Engineer: A tryptophan on one of the target's helices sits at this site, touched by both chains of our antibody Fv. The target is an XRE family transcriptional regulator.

Target sequence: MLNQALKLTRQFHRMSQAALAEKLSISKSYLSELESGKKIPTIDILERYSATFKVPTSSFLIFSENIATGETAFKPAKKALRIMEWIAESADEEN

Starting Fv: VH: QVQLVQSGAEVKKPGSSVKVSCKASGGTDIYHLFSWVRQAPGQGLEYLGYIVLIWGFTRYNQKFKGRVTITADKSTSTAYMELSSLRSEDTAVYYCARSEVDDEEVHPFEYWGQGTMVTVSS VL: DVVMTQSPLSLPVTLGQPASISCRSSQSLLKSNGKTNLYWFQQRPGQSPRRLIYKVSNRASGVPDRFSGSGSGTDFTLKISRVEAEDVGVYYCMQLSHEPFTFGQGTKLEIK

Here is the predicted structure of the unmutated complex.
């Protein structure tokens, strides 16, 4: 879920992976692994996302598979994800 | 159950600004989008833009970019739309609408405010 | 911008008879995810707009089943199977597939 939120955040701001990787000061290959879920971002990386997109770091942490064990704790993450998907659907994205 | 209450009618001179508020009641959830739509007298509906309450993320109809500013206050569940450099063509009823969000999708324009008449005349 | 064209712009109807409103978009509203974001709104005289149909054919909560939507791609239709006095008002289609979101011109439904 966290990997999907990172990808959708980039897409709804209409950024390519290369452009975001430069903004975050990371390699494009590392960013691709974050978005695919092959690697888990550090808190430092999430803080860079937060600074770049003007979104509280806690907004990303609610998507972590380790945040909660109950249905109530998962509802905010699902709603946030639906909003991100909504924004991305109406925007053109360049790769 | 959910009600959107807008600020009262305004009469403005060309070149000035107007700020319309839209307060939601009847819910505690912060996962909402507020959209703004206007309707000139005897005319159709025109979309202005939206704000995502939890992040303050905005998107504007490019026709109005540079003149419209949409803001929100999470603590009061209130959205604001400010239109600057007013012209007579901006005379319209301004509506806010709130999107609802469930676990599966966004439901845009589910609730509407009562409208705010803004008249621009010299 | 996507231009939404409604037909007719004025629709006088006899009570109890069917009504049909056409909406055409200047480009396809079908997105790569399979969704078609075409909505219908009703505005009764002196009232705010009300969401009637979402995503082509789904009735919003509290909307009578005499209202139905259909269509695909660029051509869409709103039908009222039996017009009632409370159905008087202006009907708008709206596309939410392409920014900026755009409305049709409106169709004024009247009882003759």
């Amino acid at each position: 879920m966290l990997n999907q939120a990172l990808k959708l955040t980039r897409q709804f701001h209409r950024m390519s992976q290369a452009a975001l990787a430069e903004k975050l000061s990371i390699s494009k290959s590392y960013l691709s692994e974050l978005e695919s879920g092959k690697k888990i971002p550090t808190i430092d990386i999430l803080e860079r996302y937060s600074a770049t997109f003007k979104v509280p770091t806690s907004s990303f942490l609610i998507f972590s598979e380790n945040i909660a064990t109950g249905e109530t704790a998962f509802k905010p993450a699902k709603k946030a994800l639906r909003i991100m998907e909504w924004i991305a659907e109406s925007a053109d994205e360049e790769n | 159950q959910v009600q959107l209450v807008q600020s009262g009618a305004e009469v403005k001179k060309p070149g000035s600004s107007v700020k319309v508020s839209c307060k939601a009641s009847g819910g505690t959830d912060i996962y909402h989008l507020f959209s703004w739509v206007r309707q000139a007298p005897g005319q159709g509906l025109e979309y202005l833009g939206y704000i995502v309450l939890i992040w303050g993320f905005t998107r504007y109809n490019q026709k109005f970019k540079g003149r419209v500013t949409i803001t929100a206050d999470k603590s009061t569940s209130t959205a604001y739309m400010e239109l600057s450099s007013l012209r007579s063509e901006d005379t319209a009823v301004y509506y806010c609408a709130r999107s609802e969000v469930d676990d599966e999708e966004v439901h845009p324009f589910e609730y509407w405010g009562q409208g705010t008449m803004v008249t621009v005349s010299s | 911008d996507v231009v939404m064209t409604q037909s007719p712009l004025s629709l006088p109807v006899t009570l109890g008879q069917p009504a049909s409103i056409s909406c055409r978009s200047s480009q396809s509203l079908l997105k790569s995810n399979g969704k078609t974001n075409l909505y219908w709104f009703q505005q009764r005289p002196g009232q705010s707009p009300r969401r009637l149909i979402y995503k082509v054919s789904n009735r919003a909560s509290g909307v009578p089943d005499r209202f139905s939507g259909s269509g695909s791609g660029t051509d869409f239709t709103l039908k009222i199977s039996r017009v009632e006095a409370e159905d008087v008002g202006v009907y708008y289609c709206m596309q939410l597939s392409h920014e900026p979101f755009t409305f049709g011109q409106g169709t004024k439904l009247e009882i003759k």

Analyst: Every structure and outcome here is a prediction, with no measured affinity behind it. Numbering is sequential along each chain. I label antibody residues heavy or light; unlabelled residues are the target's. That tryptophan, Trp86, meets heavy Leu33, heavy Val106, heavy Pro108 and light Phe101.

Engineer: Heavy Val101 rests against Lys79 and Ile83, light Ser97 grazes Glu89 and Ser90, and light Phe101 contacts Trp86 and Ser90. What does heavy V101Q with light S97T/F101L do?

Analyst: It is predicted to be tolerated, so the start remains the current lead. The glutamine hydrogen-bonds to the Lys79 backbone, while the leucine loses Trp86. These changes may offset each other.

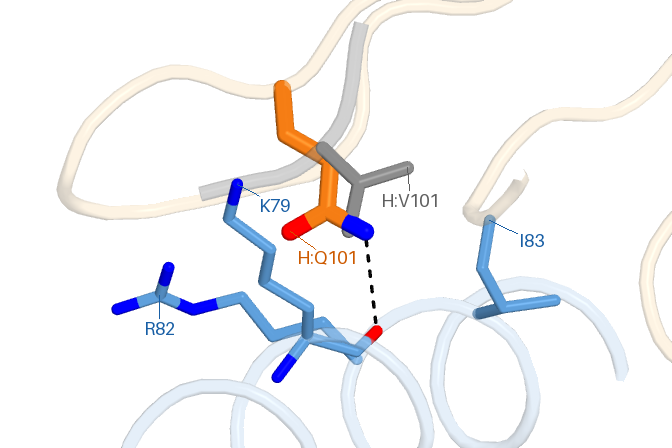
Heavy V101Q beside Lys79, Arg82 and Ile83, with the old side chain gray, the new one orange and target residues blue. Each close-up shows one of several predicted models, with close polar atoms joined by dashes; a bond that most other predictions lack is treated as absent in the text.

Engineer: And heavy I54L/V106F? The isoleucine has no steady partner, and the valine lies against Arg82, Ile83 and Trp86.

Analyst: The variant ties in silico. The leucine brushes Ile62 and Ala80, and the phenylalanine keeps the valine's partners, suggesting room for extra bulk but little reward.

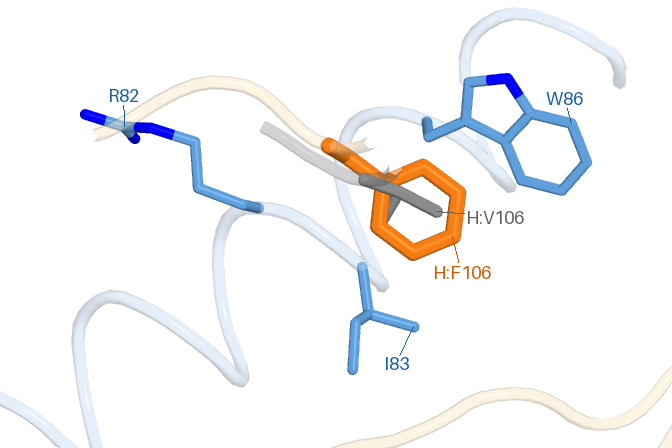
Heavy V106F with Arg82, Ile83 and Trp86.

Engineer: Heavy R59S/V101I/E104Q? The arginine hydrogen-bonds to the Phe12 and Ile87 backbones, the valine contacts Lys79 and Ile83, and the glutamate skims Arg82.

Analyst: No change is predicted. The serine loses contact, the isoleucine keeps the valine's partners, and the glutamine makes a backbone hydrogen bond with Arg82. Repulsion from nearby Arg14 may limit what heavy Arg59 is worth.

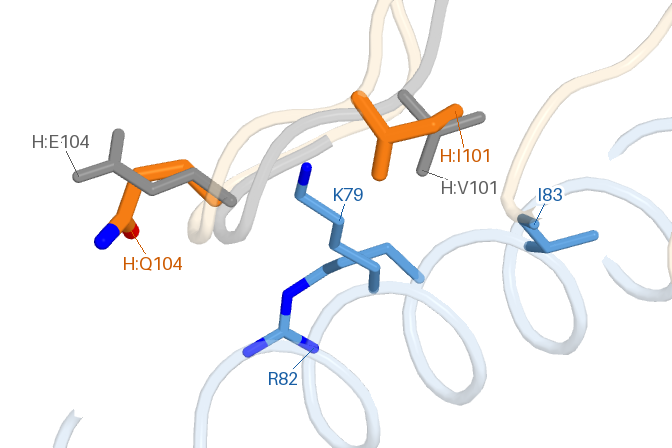
Heavy V101I/E104Q near Lys79, Arg82 and Ile83.

Engineer: Heavy Trp55 leans on Ala80, Ile83 and Met84. How does heavy W55F fare alone?

Analyst: It comes out level in silico. The smaller ring keeps Met84 and moves to Ser59 and Phe63, apparently an even trade.

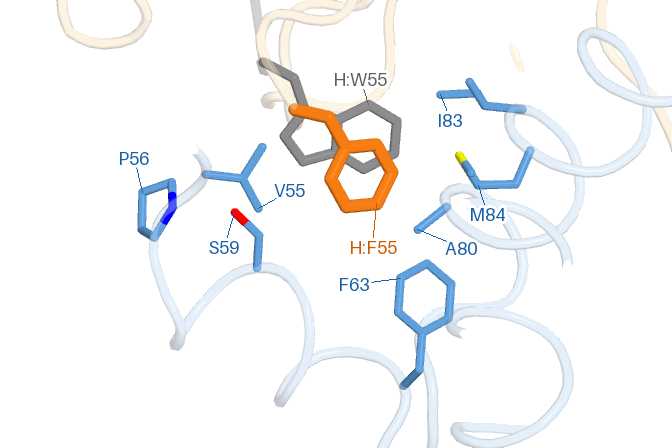
Heavy W55F among target residues including Ser59, Phe63, Ile83 and Met84.

Engineer: Consider heavy F57I/E104R with light E99F. Heavy Phe57 contacts Phe12 and Ile87, heavy Glu104 grazes Arg82, and light Glu99 pairs with Arg14 and hydrogen-bonds to Ser90.

Analyst: These substitutions are predicted to be tolerated. The isoleucine retains Phe12, and the arginine makes a backbone hydrogen bond with Arg82. The Arg14 salt bridge disappears, so it seems dispensable.

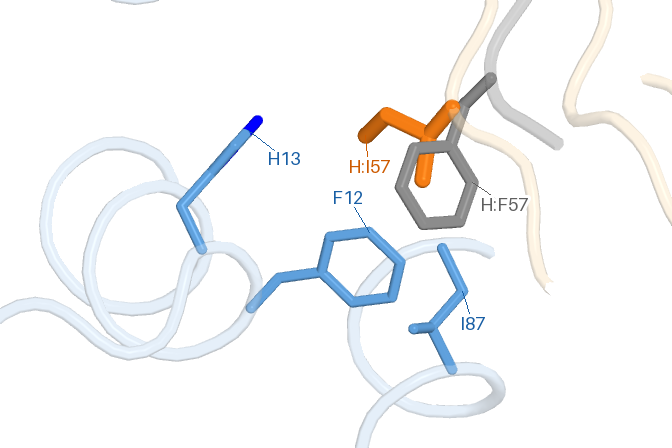
Heavy F57I beside Phe12, His13 and Ile87.

Engineer: Light N33D/L96V? The asparagine hydrogen-bonds to Glu89, and the leucine only just reaches Trp86 and Ser90.

Analyst: It matches the current lead in silico. The aspartate puts negative charge beside Glu89, which loses its salt bridge to light Lys35. The valine's closer fit against Trp86 may compensate.

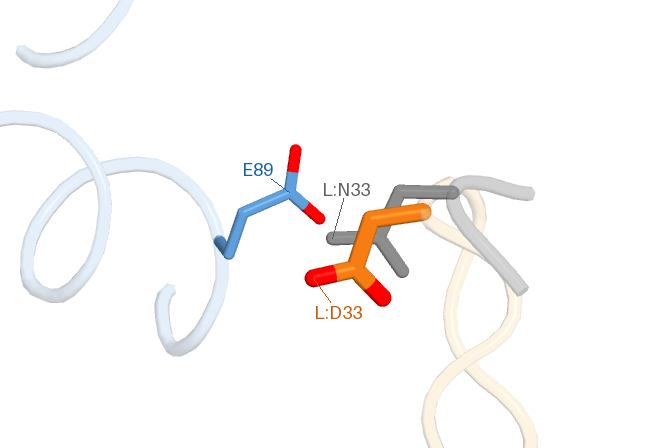
Light N33D next to Glu89.

Engineer: What about heavy W55F/D102T with light E99Q? The tryptophan covers Ala80, Ile83 and Met84, the aspartate brushes Lys79 and Arg82, and the glutamate holds Arg14 and Ser90.

Analyst: The prediction is neutral. The phenylalanine meets target Val55, Ser59, Phe63 and Met84, while the glutamine gives up Arg14. Some packing on Ile83 also goes, perhaps cancelling any gain.

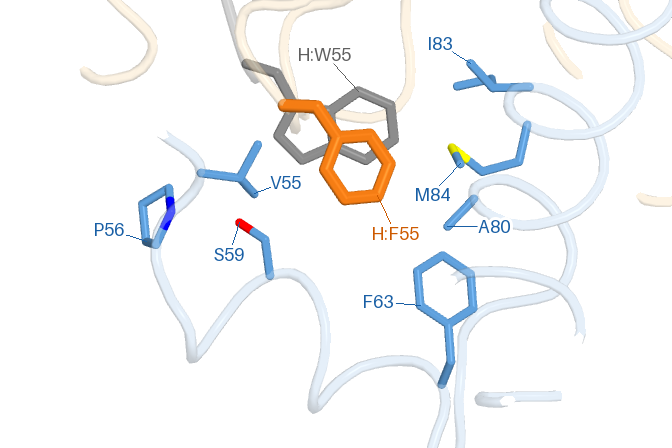
Heavy W55F with target residues including Val55, Ser59, Phe63 and Met84.

Engineer: Heavy R59A/D102A with light L96T? That covers the arginine bonded to Phe12 and Ile87, the aspartate near Lys79 and Arg82, and the leucine skimming Trp86.

Analyst: This set is predicted to be tolerated, and the start still leads. Neither alanine keeps a steady contact, and the threonine touches only lightly. A new salt bridge from heavy Glu104 to Arg82 might help cover the losses.

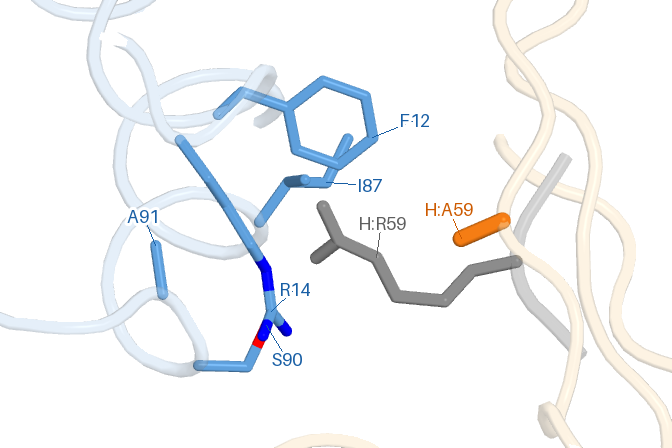
Heavy R59A with Phe12, Arg14, Ile87, Ser90 and Ala91.

Engineer: And heavy W55F/E104D with light E99K? The tryptophan sits on Ala80, Ile83 and Met84, heavy Glu104 grazes Arg82, and light Glu99 engages Arg14 and Ser90.

Analyst: This variant outperforms the start in silico and becomes the current lead. The pose shifts, and heavy Phe55 nestles among target Val55, Ser59, Phe60, Phe63 and Met84. The aspartate forms a salt bridge with Arg82, and the lysine contacts Ala91. The ring plausibly suits this largely hydrophobic pocket, but heavy W55F alone is neutral, so credit goes to the combination.

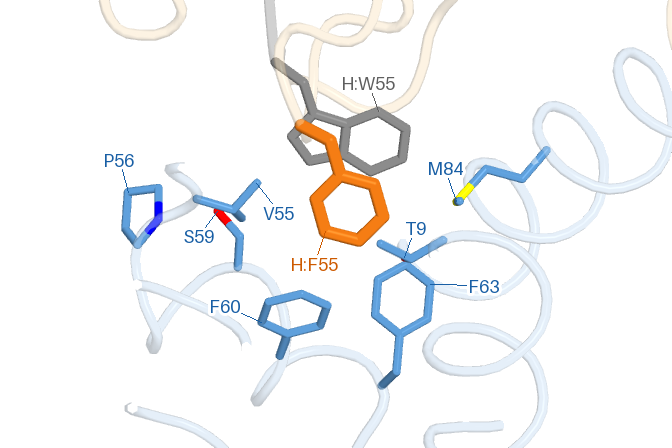
Heavy W55F amid target residues including Val55, Phe60, Phe63 and Met84.

Engineer: Heavy Phe57 now contacts target Thr9, Phe12, His13 and Val55. What happens with heavy F57H?

Analyst: It is predicted to be damaging. Histidine contacts just Phe12 and Ile87, and heavy Ile54 loses Ser59 and Ile62. A smaller, more polar ring probably fills this patch less well.

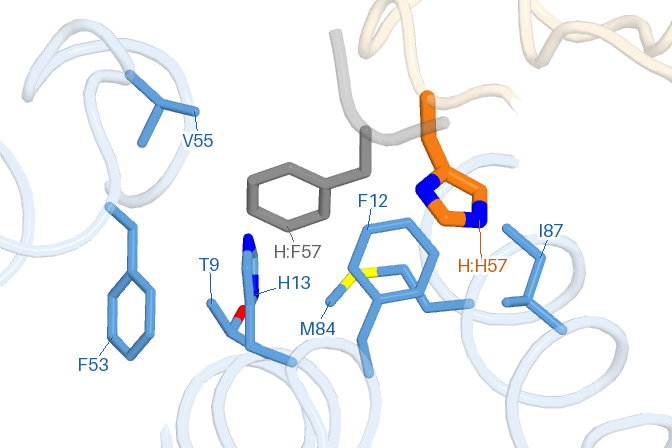
Heavy F57H with target residues including Thr9, Phe12, His13 and Ile87.

Engineer: Heavy V101D with light K31T? The valine lies against Lys79, Arg82 and Ile83; the lysine skims Glu89 and Ser90.

Analyst: Neither gain nor loss is predicted. The aspartate pairs with Arg82 as heavy Asp104 lets go, so the salt bridge seems merely to change hands. The threonine grazes Glu89.

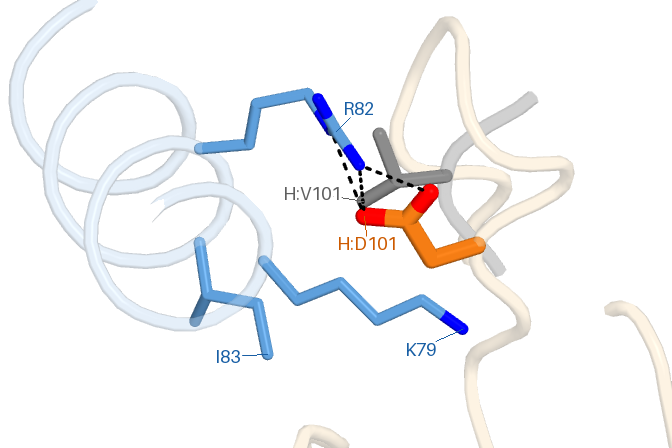
Heavy V101D beside Lys79, Arg82 and Ile83.

Engineer: What of heavy F55A, replacing the ring among target Val55, Ser59, Phe60, Phe63 and Met84?

Analyst: It underperforms severely in silico, and no reliable binding geometry emerges. A methyl group presumably leaves the pocket unfilled.

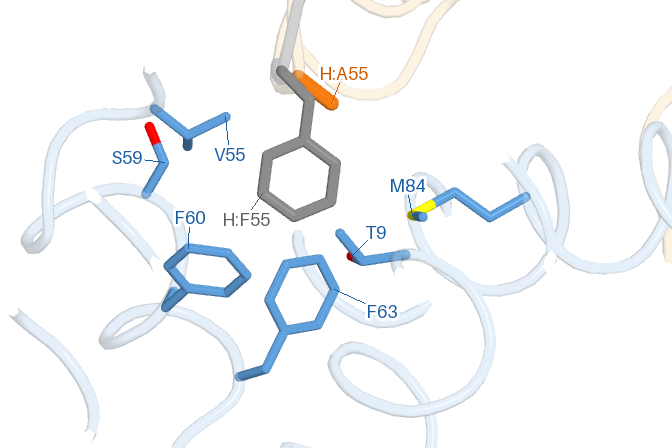
Heavy F55A laid onto the earlier design's pose, near Phe60, Phe63 and Met84.

Engineer: Heavy F55S/S99G changes that same ring and a serine that brushes Ile83. How does it compare?

Analyst: The pair is predicted to be highly damaging, again without a trustworthy pose. The alanine result points to the lost ring, though the glycine could contribute.

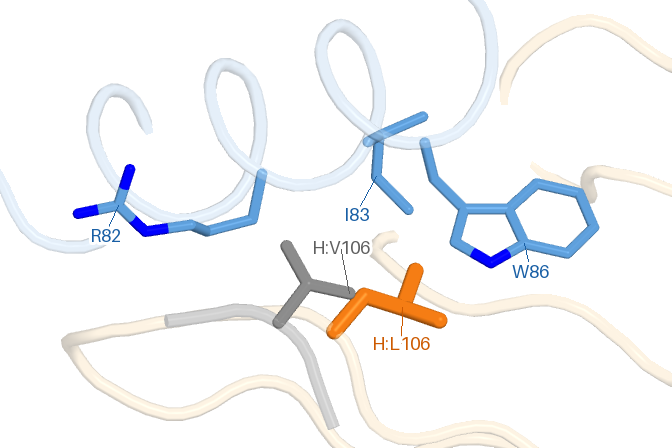
Heavy V106L with Arg82, Ile83 and Trp86.

Engineer: Taking a step back, what about heavy V106L, which falls between those two variants? The valine contacts Arg82, Ile83 and Trp86.

Analyst: It is predicted to be tolerated, leaving the current lead unchanged. Leucine keeps Ile83 and Trp86, so this position appears to accept several hydrophobic shapes, whereas heavy F55S/S99G removes a hydrophobic side chain altogether.

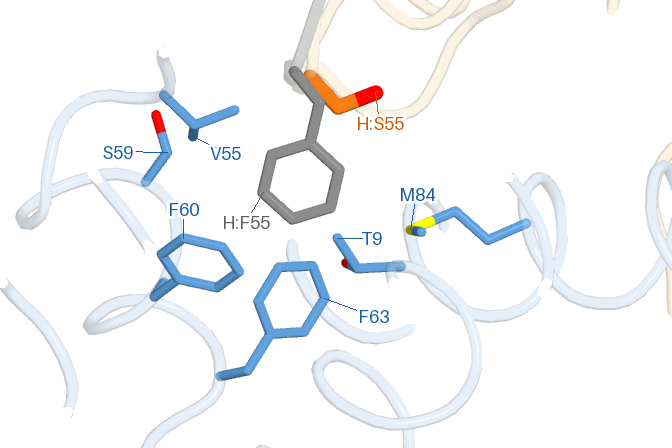
Heavy F55S laid onto the earlier design's pose, near Phe60, Phe63 and Met84.

Engineer: Light A60D/L96K? The alanine has no steady contact, and the leucine now rests on Trp86.

Analyst: The pair is predicted to be advantageous and joins the current lead. The lysine lies along Trp86 and hydrogen-bonds to its backbone, a plausible use of a long chain with a polar tip. The aspartate finds no partner, but the two effects are not separated.

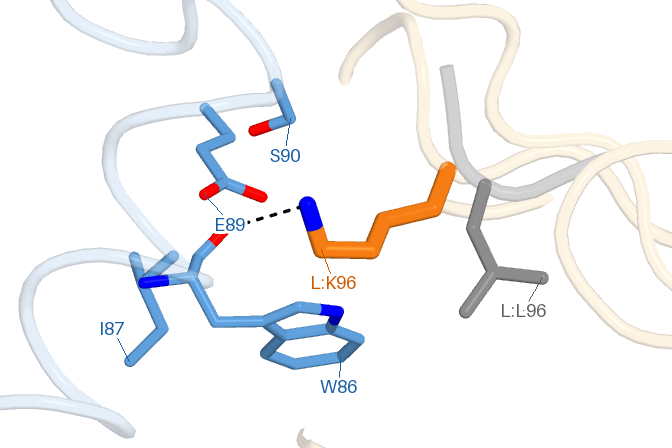
Light L96K beside Trp86, Ile87, Glu89 and Ser90.

Engineer: Heavy Glu110 has no steady target contact. What does heavy E110A do?

Analyst: It outperforms by a wide margin in silico and is carried forward. The alanine has no partner either, so direct contacts cannot explain this. Elsewhere, heavy Glu100 pairs with Lys79, heavy Thr28 reaches Pro76 and heavy Tyr31 gains Ala77. Removing the charge may let the loops settle differently.

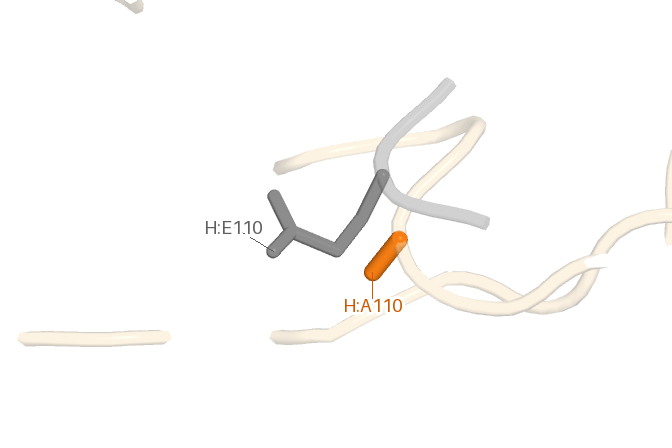
Heavy E110A, with no target residue close enough to draw.

Engineer: And heavy I30W/Y31F/F57N? The isoleucine grazes Ile62, and the tyrosine contacts Ile62, Pro76, Ala77 and Ala80. The phenylalanine spans target Thr9, Phe12, His13, Phe53, Val55 and Met84.

Analyst: This variant greatly underperforms in silico, and the pose shifts. The tryptophan meets Ser59 and Ile62, heavy Phe31 contacts Ala80 and Ile83, and the asparagine keeps only Phe12. Lost packing at heavy position 57 would fit the histidine result, though all three may contribute.

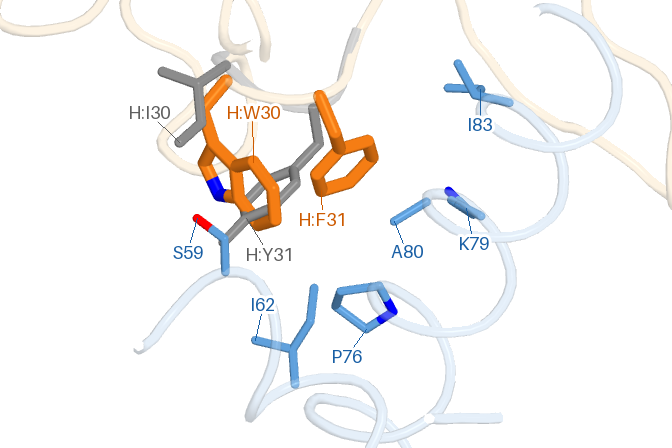
Heavy I30W/Y31F, with the old binder laid onto the new pose, near Ile62, Pro76, Ala80 and Ile83.

Engineer: Which design comes out best overall?

Analyst: The one carrying heavy W55F/E104D/E110A and light A60D/L96K/E99K. It far outperforms the start in silico, with a confidently predicted interface.

Final Fv: VH: QVQLVQSGAEVKKPGSSVKVSCKASGGTDIYHLFSWVRQAPGQGLEYLGYIVLIFGFTRYNQKFKGRVTITADKSTSTAYMELSSLRSEDTAVYYCARSEVDDDEVHPFAYWGQGTMVTVSS VL: DVVMTQSPLSLPVTLGQPASISCRSSQSLLKSNGKTNLYWFQQRPGQSPRRLIYKVSNRDSGVPDRFSGSGSGTDFTLKISRVEAEDVGVYYCMQKSHKPFTFGQGTKLEIK

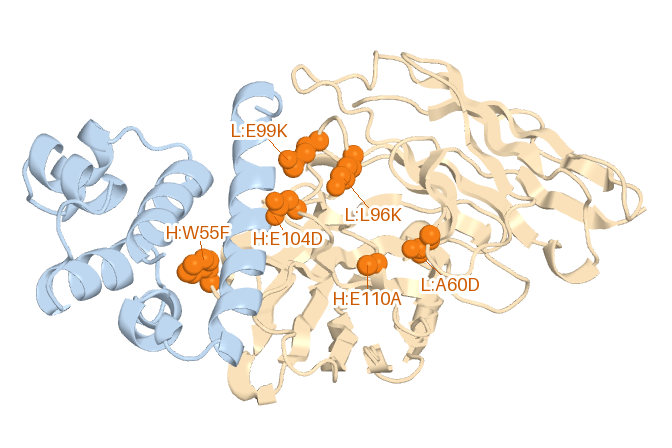
The final complex, with the target pale blue, the binder pale orange and side chains that differ from the start as orange spheres.

Engineer: So what does this target want from a binder?

Analyst: The predictions favor phenylalanines at heavy positions 55 and 57, one against Phe60, Phe63 and Met84, the other across the patch around Phe12. Heavy Tyr31 covers the surface near Pro76, while heavy Val106, heavy Pro108 and light Phe101 give Trp86 hydrophobic neighbours. Lysines at light positions 96 and 99 also lie against Trp86, though each is favored only as part of a combination. Away from direct contact, alanine is strongly preferred over glutamate at heavy position 110.

Heavy positions 101 and 106 look permissive, and an added salt bridge to Arg82 does not reliably help. In the final pose, the predictions chiefly argue against small or polar replacements for the rings at heavy positions 55 and 57.